# Nanobody variants against a bacterial plasmid stabilization protein

Target, plasmid stabilization protein: MYNLIVKKSVKKDIEDINRDDLQRIADNIRVLKFNPLPPGVKKIKKGKEFYYRLRQGNFRIGYRFDSTEKLIEIIYVRRRSERTYL

Starting nanobody (the binder), numbered sequentially along the chain: QVQLQESGGGLVQAGGSLRLSCAASGNIDSIFLMGWYRQAPGKERELVASITLFGETDYADSVKGRFTISRDNAKNTVYLQMNSLKPEDTAVYYCAAQVALEGKIISPRPEALDYWGQGTQVTVSS

Co-folded model of the target and the binder:
């Protein structure tokens, strides 16, 4: 089972998320601790680096992991901007 | 610096209920886990219940189904609702917090907590 590290900025990412959505996000993170590559995860390239992205409703969870050290780092929890639909 | 202030302890008869509160102040943006711990005379401090910033909870087996931890993110306060109290629940109850410094692993183990409250006595009489 993987240990969890959370980037400091994530607290601000989630502070306005309602309890039901936050519970669903937490359930997804729990799944990652048992399997960091569950079905539906996407690998995102950003320059020379990459991370993984998991979707939960209107939210996206960015993370990376180290299979040797058994660590998962939650990088962000992002809500889809309403302005981006245009 | 994080300060933790407990309240709600006291004397109660077996079968009764208490609700503990712990308010966090100071550099609270860095708190990633808060929890309740207890220490009975002659015993080591043990986890009772913890809650992460995501709302993920962990409970000691001895309190499952009787105690409920909850968190008010707007007030940076955690609560422990203690029902069906038993004399074995008698202890000093401590609030504790883990902060996210330098990529530390989120863990409810007592040795992983960075800040501790002063403790509040809970006494359950038979």
């Amino acid at each position: 089972m993987y240990n969890l590290i959370v980037k400091k900025s994530v607290k601000k990412d989630i502070e306005d998320i309602n309890r039901d959505d936050l519970q669903r996000i937490a359930d997804n993170i729990r799944v990652l601790k048992f399997n960091p590559l569950p079905p539906g995860v996407k690998k995102i390239k950003k320059g020379k680096e990459f991370y993984y992205r998991l979707r939960q409703g209107n939210f996206r969870i960015g993370y990376r992991f180290d299979s040797t050290e058994k660590l998962i780092e939650i990088i962000y929890v992002r809500r889809r901007s309403e302005r981006t639909y245009l | 610096q994080v300060q933790l202030q407990e309240s709600g302890g006291g004397l109660v008869q077996a079968g009764g209920s208490l609700r503990l509160s712990c308010a966090a102040s100071g550099n609270i943006d860095s708190i990633f886990l808060m929890g309740w711990y207890r220490q009975a005379p002659g015993k080591e401090r043990e986890l009772v219940a913890s809650i992460t910033l995501f709302g993920e909870t962990d409970y000691a087996d001895s309190v499952k189904g009787r105690f409920t931890i909850s968190r008010d993110n707007a007030k940076n306060t955690v609560y422990l609702q203690m029902n069906s109290l038993k004399p074995e629940d008698t202890a000093v109850y401590y609030c504790a917090a883990q902060v996210a410094l330098e990529g530390k692993i989120i863990s409810p183990r007592p040795e992983a907590l960075d800040y501790w409250g002063q403790g509040t006595q809970v006494t359950v009489s038979s």

All structures and outcomes were predicted by computation, and none was measured experimentally.

## S30R, F32P and L53V

Against the target, the S30R/F32P/L53V variant was predicted to perform worse than the running best, here the starting design. Binder F32 in CDR1 had rested against target V6, K7 and K8, and binder L53 in CDR2 against target K11 and I14. The variant could not be placed reliably. Smaller side chains may have thinned this packing, and the new arginine may have been repelled by target K8, which S30 had grazed.

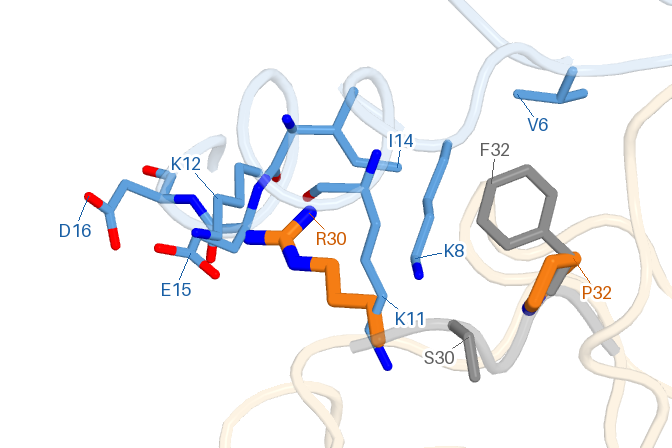
S30R and F32P overlaid on the earlier pose near target V6, K8 and K11, with old side chains gray, new ones orange and target residues blue. Throughout, dashed lines are the polar contacts of just the one model drawn; the text goes by what most predictions agree on, which may be fewer bonds.

## I28E and F32D

I28E and F32D were examined next, and together they diminished predicted binding. Binder I28 had made a backbone hydrogen bond to target K11, but no dependable pose remained. Although acids might seem suited to the nearby target lysines, aspartate probably could not replace an aromatic ring against hydrophobic target V6.

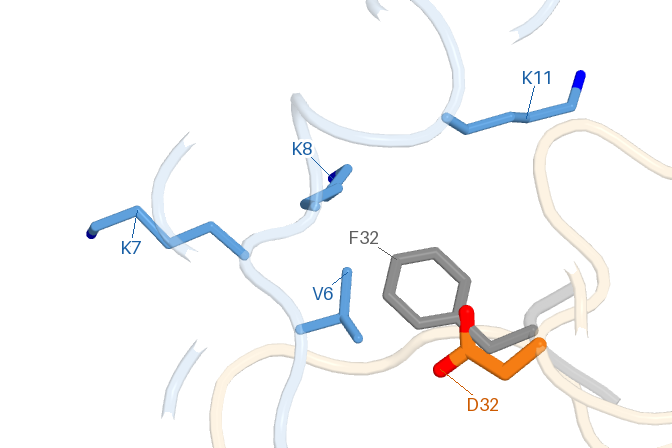
F32D beside target V6, K7, K8 and K11.

## L53E, E56V and I106L

The modelled grip of the L53E/E56V/I106L variant on the target loosened, and its position became uncertain. L53E introduced charge beside target I14, while E56V removed the CDR2 acid that had formed salt bridges with target R30 and K33. I106L reshaped a CDR3 residue that had packed against target L4 and V6 and shared a backbone hydrogen bond with L4. Any of these could have been responsible.

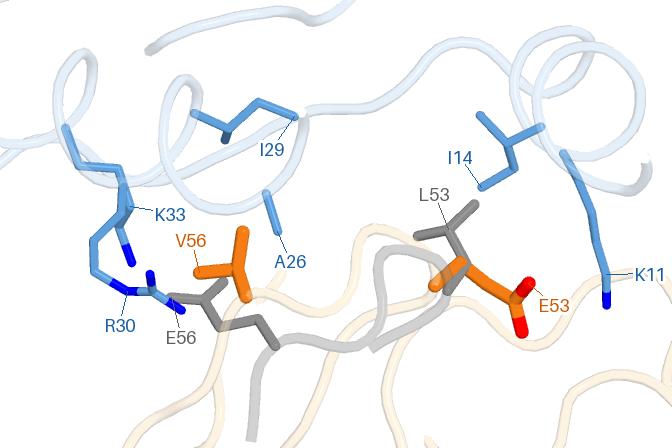
E56V and L53E near target K11, I14, R30 and K33.

## L53I and P110V

The L53I/P110V variant was expected to bind more tightly than the running best, and it took over that role. Binder I53 retained the contacts with target K11 and I14, while position 110 in CDR3 had no lasting contact before or after. Binder I106 stopped packing against target L4. The contacts did not explain the gain, although isoleucine may have fitted better or the loss of proline may have relaxed the loop.

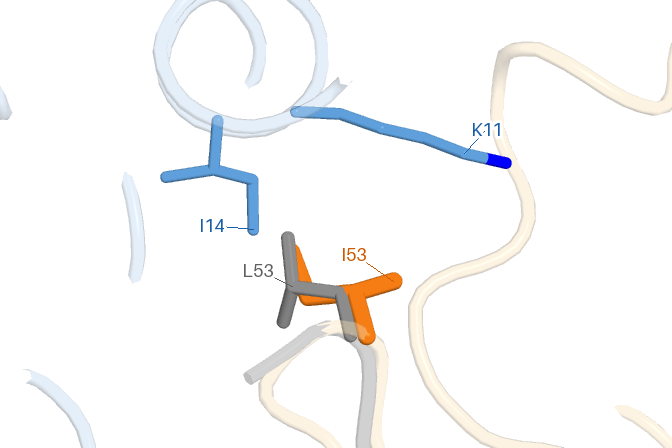
L53I beside target K11 and I14.

## A100L, I106V and L113M

The A100L/I106V/L113M variant was predicted to perform far better than the running best, and all three CDR3 replacements were carried forward. Binder A100 had touched target K8, whereas leucine also reached V6. Binder V106 kept the backbone bond to target L4, and its packing shifted from V6 to L4. Position 113 still had no sustained contact, and binder F32 lost its packing against target K7, K8 and K11.

Leucine may have covered target V6 more effectively while the smaller valine settled against the neighbouring strand residue, but no replacement was tested separately.

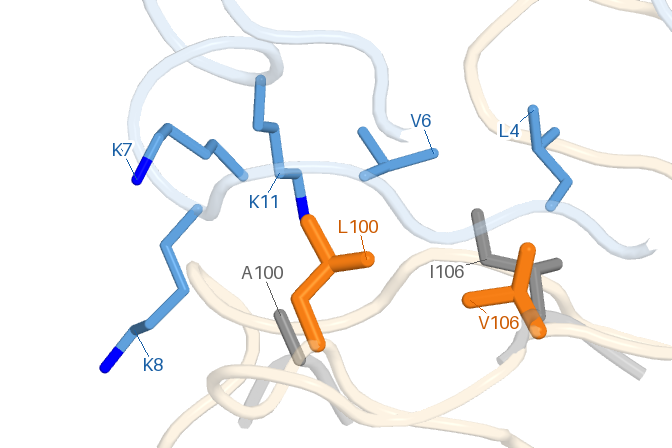
I106V and A100L near target L4, V6 and K8.

## F32Y

F32Y enhanced predicted binding, and this variant became the running best. Binder Y32 lay against target V6 just as phenylalanine had, so the contacts did not account for the improvement. Tyrosine preserves the aromatic ring and adds a hydroxyl, which may have suited a partly exposed site.

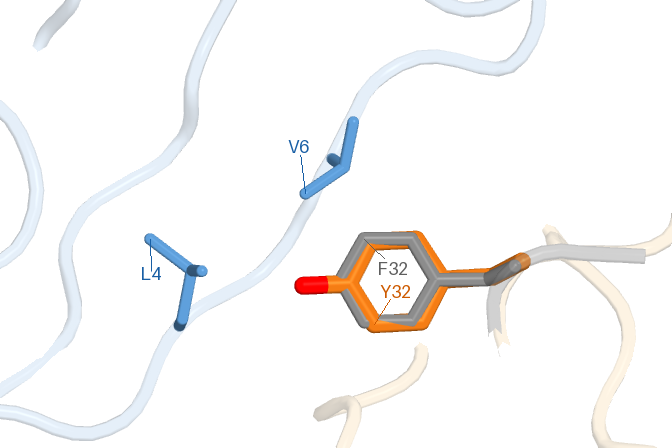
F32Y beside target L4 and V6.

## I28T and K104G

With I28T and K104G, the computed grip on the target loosened sharply. Binder I28 had bonded to target K11 through its backbone, which threonine could in principle also do. Binder K104 in CDR3 had only brushed target L4 and I5. These contacts offered little explanation for the absence of a credible pose.

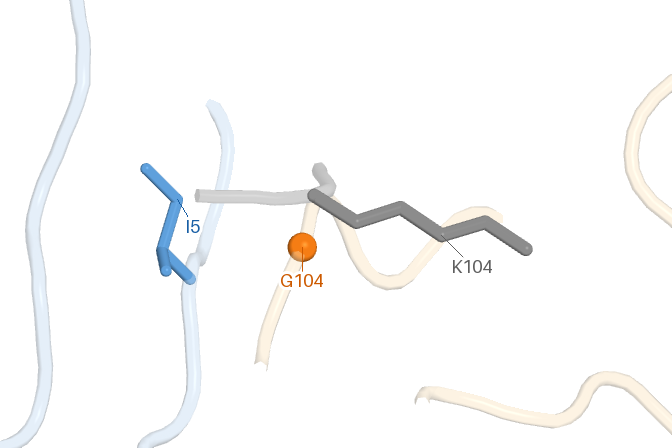
K104G near target I5.

## S30D, D58T and K104G

The S30D/D58T/K104G variant was expected to bind much more weakly than the running best, and it gave no trustworthy complex. Binder S30 had lightly touched target K8 and K11, and binder D58 in CDR2 had no regular partner. Suspicion therefore fell on K104G, the replacement shared with the preceding variant.

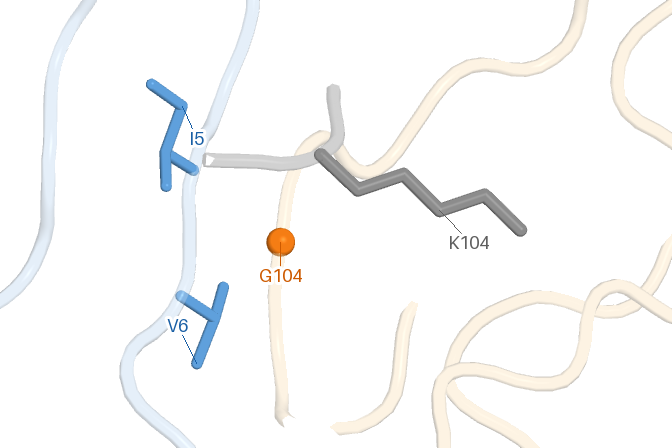
K104G near target I5 and V6.

## V106Y

Against the target, the V106Y variant was predicted to perform far worse than the running best. Binder V106 had packed against target L4 while their backbones formed a hydrogen bond. With tyrosine, no reliable arrangement emerged. Backbone pairing holds two chains close together, so the large ring probably lacked room beside the target strand.

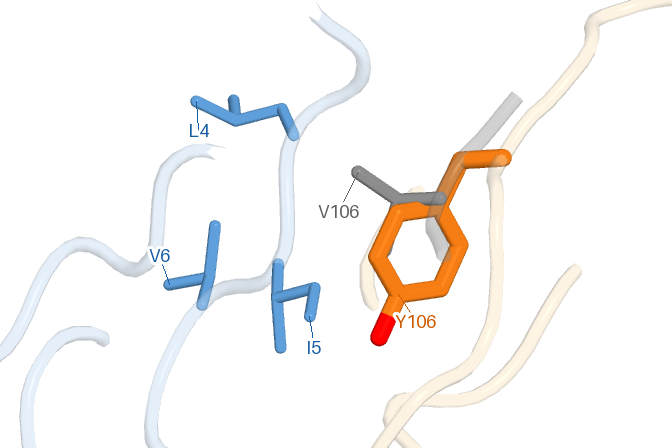
V106Y beside target L4, I5 and V6.

## I28T, S30D and D58T

I28T, S30D and D58T were examined together, and predicted binding was essentially unaffected. Binder T28 preserved the backbone bond to target K11, D30 gained packing and a salt bridge with target K8, and T58 formed no persistent contact. The running best was retained. Tolerance of these replacements further implicated K104G in the earlier losses.

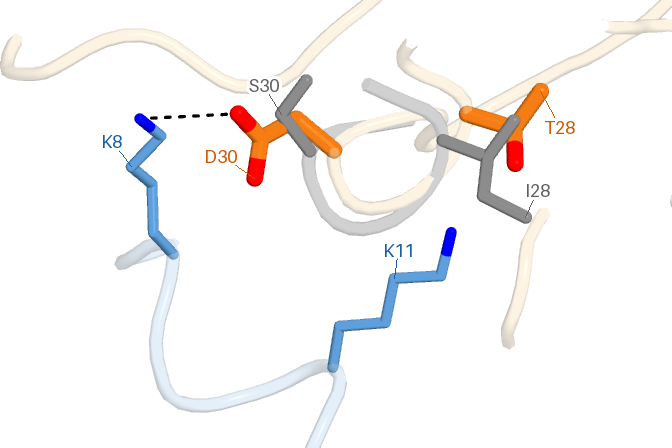
S30D and I28T beside target K8 and K11.

## S30D

The modelled grip of the S30D variant neither tightened nor loosened appreciably, and the replacement was not kept. Binder S30 had merely grazed target K8 and K11, whereas aspartate packed against K8 and formed a salt bridge with it. Exposed charge pairs often yield little because both partners must shed water, which may have been the case here.

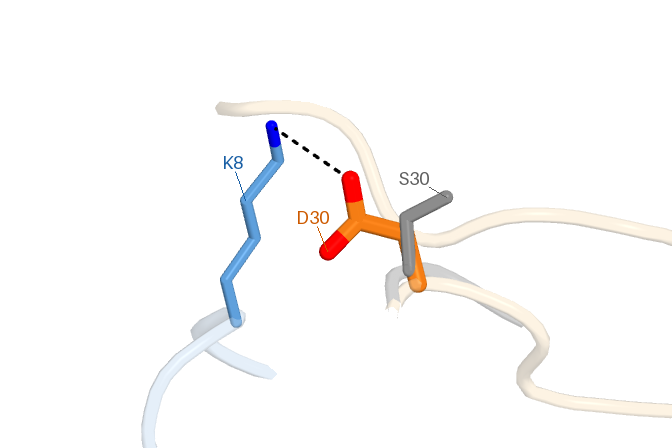
S30D beside target K8.

## D58T and A112S

The D58T/A112S variant was expected to bind about as tightly as the running best, which stayed in place. Neither binder position 58 in CDR2 nor 112 in CDR3 engaged the target consistently, before or after. Small polar side chains were presumably tolerated because they had no interface packing to disturb.

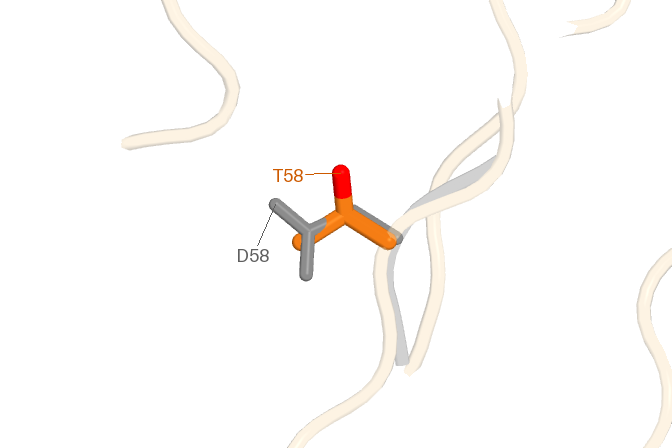
D58T, with no target residue close enough to be drawn.

## I28T, D58T and K104G

The I28T/D58T/K104G variant was predicted to perform far worse than the running best. It had no convincing pose in which to assess the binder's former bond from position 28 to target K11, or the light touch of position 104 on target L4 and I5. I28T and D58T had already been tolerated together, again pointing to K104G.

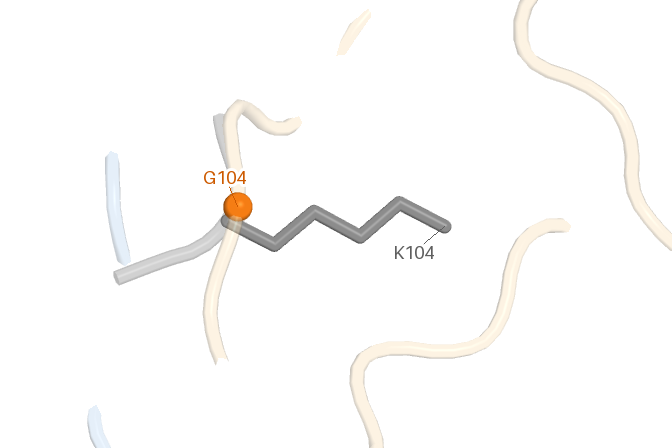
K104G, with no target residue close enough to be drawn.

## K104G

K104G was then examined alone. It greatly diminished predicted binding and left the pose unresolved, so it was sufficient to account for the losses in the combinations containing it. The marginal contact of binder K104 with target L4 and I5 did not explain so large an effect. Glycine may have made CDR3 too flexible to hold binder I105 and V106 against the target strand.

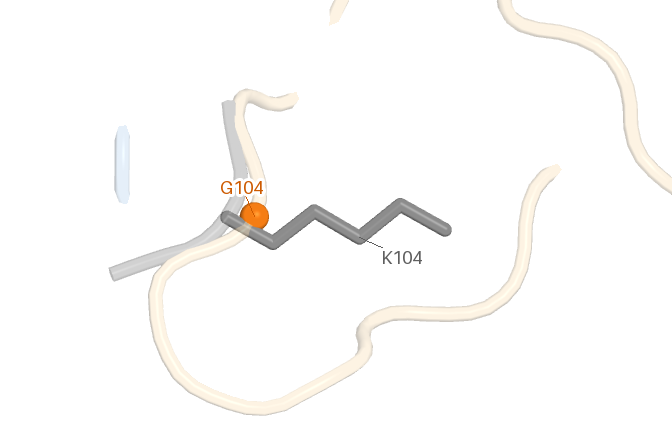
K104G as a single replacement, with no target residue near enough to be shown.

## E102W

The computed grip of the E102W variant loosened greatly. Binder E102 in CDR3 had sat near target E73, an apparently unfavorable pairing of like charges, yet tryptophan gave no well-defined complex. The bulky ring may have crowded the interface or altered the loop, outweighing any relief from repulsion.

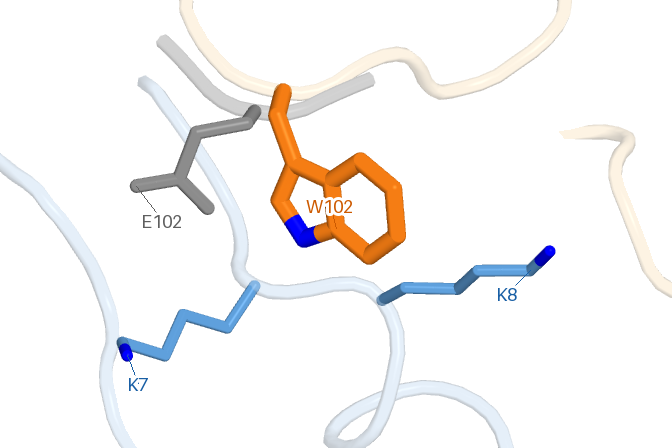
E102W near target K7 and K8.

## D29Y, Y32W and F54K

The D29Y/Y32W/F54K variant was expected to bind far more weakly than the running best and could not be positioned with confidence. Binder D29 had only skimmed target K11, Y32 had rested on target V6, and F54 had lain against target I14, I25 and I29. Placing lysine on that hydrophobic helical patch was a plausible cause, although the enlarged CDR1 side chains could also have contributed.

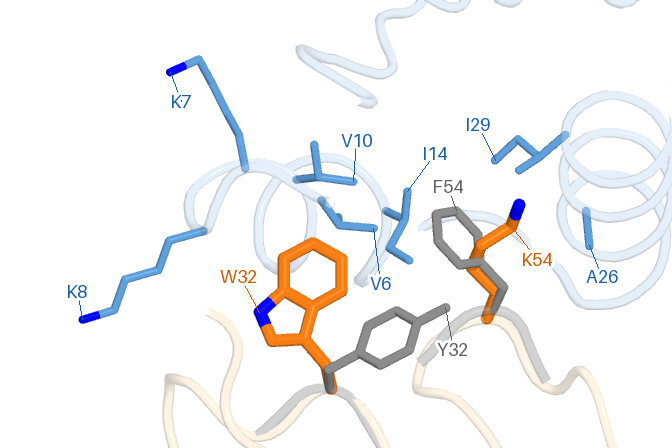
F54K and Y32W overlaid on the earlier pose near target V6, V10, I14 and I29.

## I28T

Against the target, the I28T variant was predicted to perform on par with the running best, and it was not adopted. Binder T28 made the same hydrogen bond to target K11 as isoleucine had. Because the bond used the binder's backbone, this exchange of side chains probably mattered little.

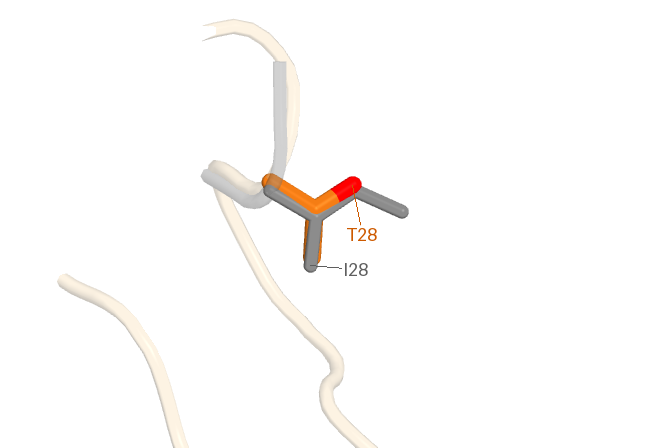
I28T, with no target residue close enough to be drawn.

## I28T, K104T and V106P

I28T, K104T and V106P together greatly diminished predicted binding, and no reliable pose was found. I28T had been neutral alone, which directed attention to CDR3. Proline lacks a backbone amide hydrogen and may have disrupted the pairing of binder position 106 with target L4. K104T also replaced a lysine already shown to be sensitive, so the two effects could not be separated.

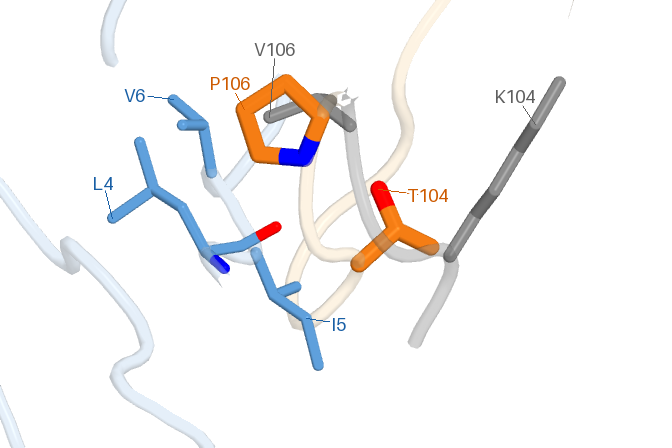
V106P and K104T overlaid on the earlier pose near target L4, I5 and V6.

## Overall best design and target preferences

The overall best design carried F32Y, L53I, A100L, I106V, P110V and L113M. It had a confidently modelled interface and was predicted to bind far better than the starting nanobody.

Final sequence: QVQLQESGGGLVQAGGSLRLSCAASGNIDSIYLMGWYRQAPGKERELVASITIFGETDYADSVKGRFTISRDNAKNTVYLQMNSLKPEDTAVYYCAAQVLLEGKIVSPRVEAMDYWGQGTQVTVSS

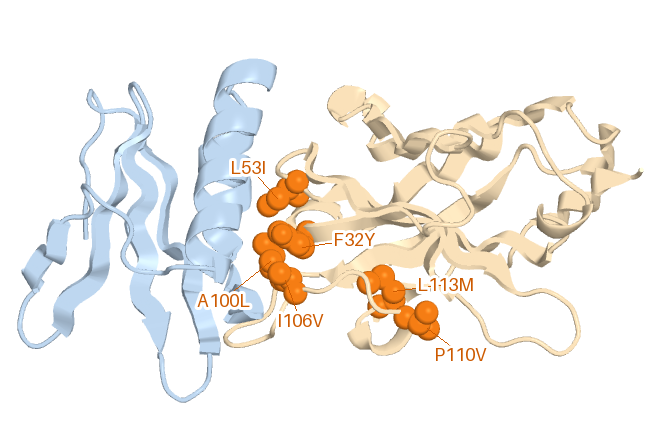
The whole final complex, with the target pale blue, the binder pale orange and side chains that differ from the start as orange spheres.

The predictions favored hydrophobic coverage of both the target's strands and its helices. On the strands, binder Y32 and L100 met target V6, with L100 also reaching K8, and binder I105 met target N3 and L71. Binder V106 packed against target L4 and paired with its backbone. Tyrosine was preferred to phenylalanine at binder position 32, and a compact aliphatic side chain suited 106.

On the helices, the models favored nonpolar side chains, with binder I53 against target K11 and I14, and aromatic F54 against target I14, I25 and I29. Binder E56 supplied a salt bridge to target R30 despite lying near target D27. The backbones of binder I28 and I31 bonded to target K11, and position 28 tolerated threonine. An added salt bridge to target K8 brought no clear predicted gain.

The predictions argued most directly against glycine at binder position 104, tryptophan at 102 and tyrosine at 106, and favored keeping K104 despite its scant contact. Charged residues at binder positions 32, 53 or 54 and proline at 32 or 106 also appeared best avoided, although these were tested only in combinations.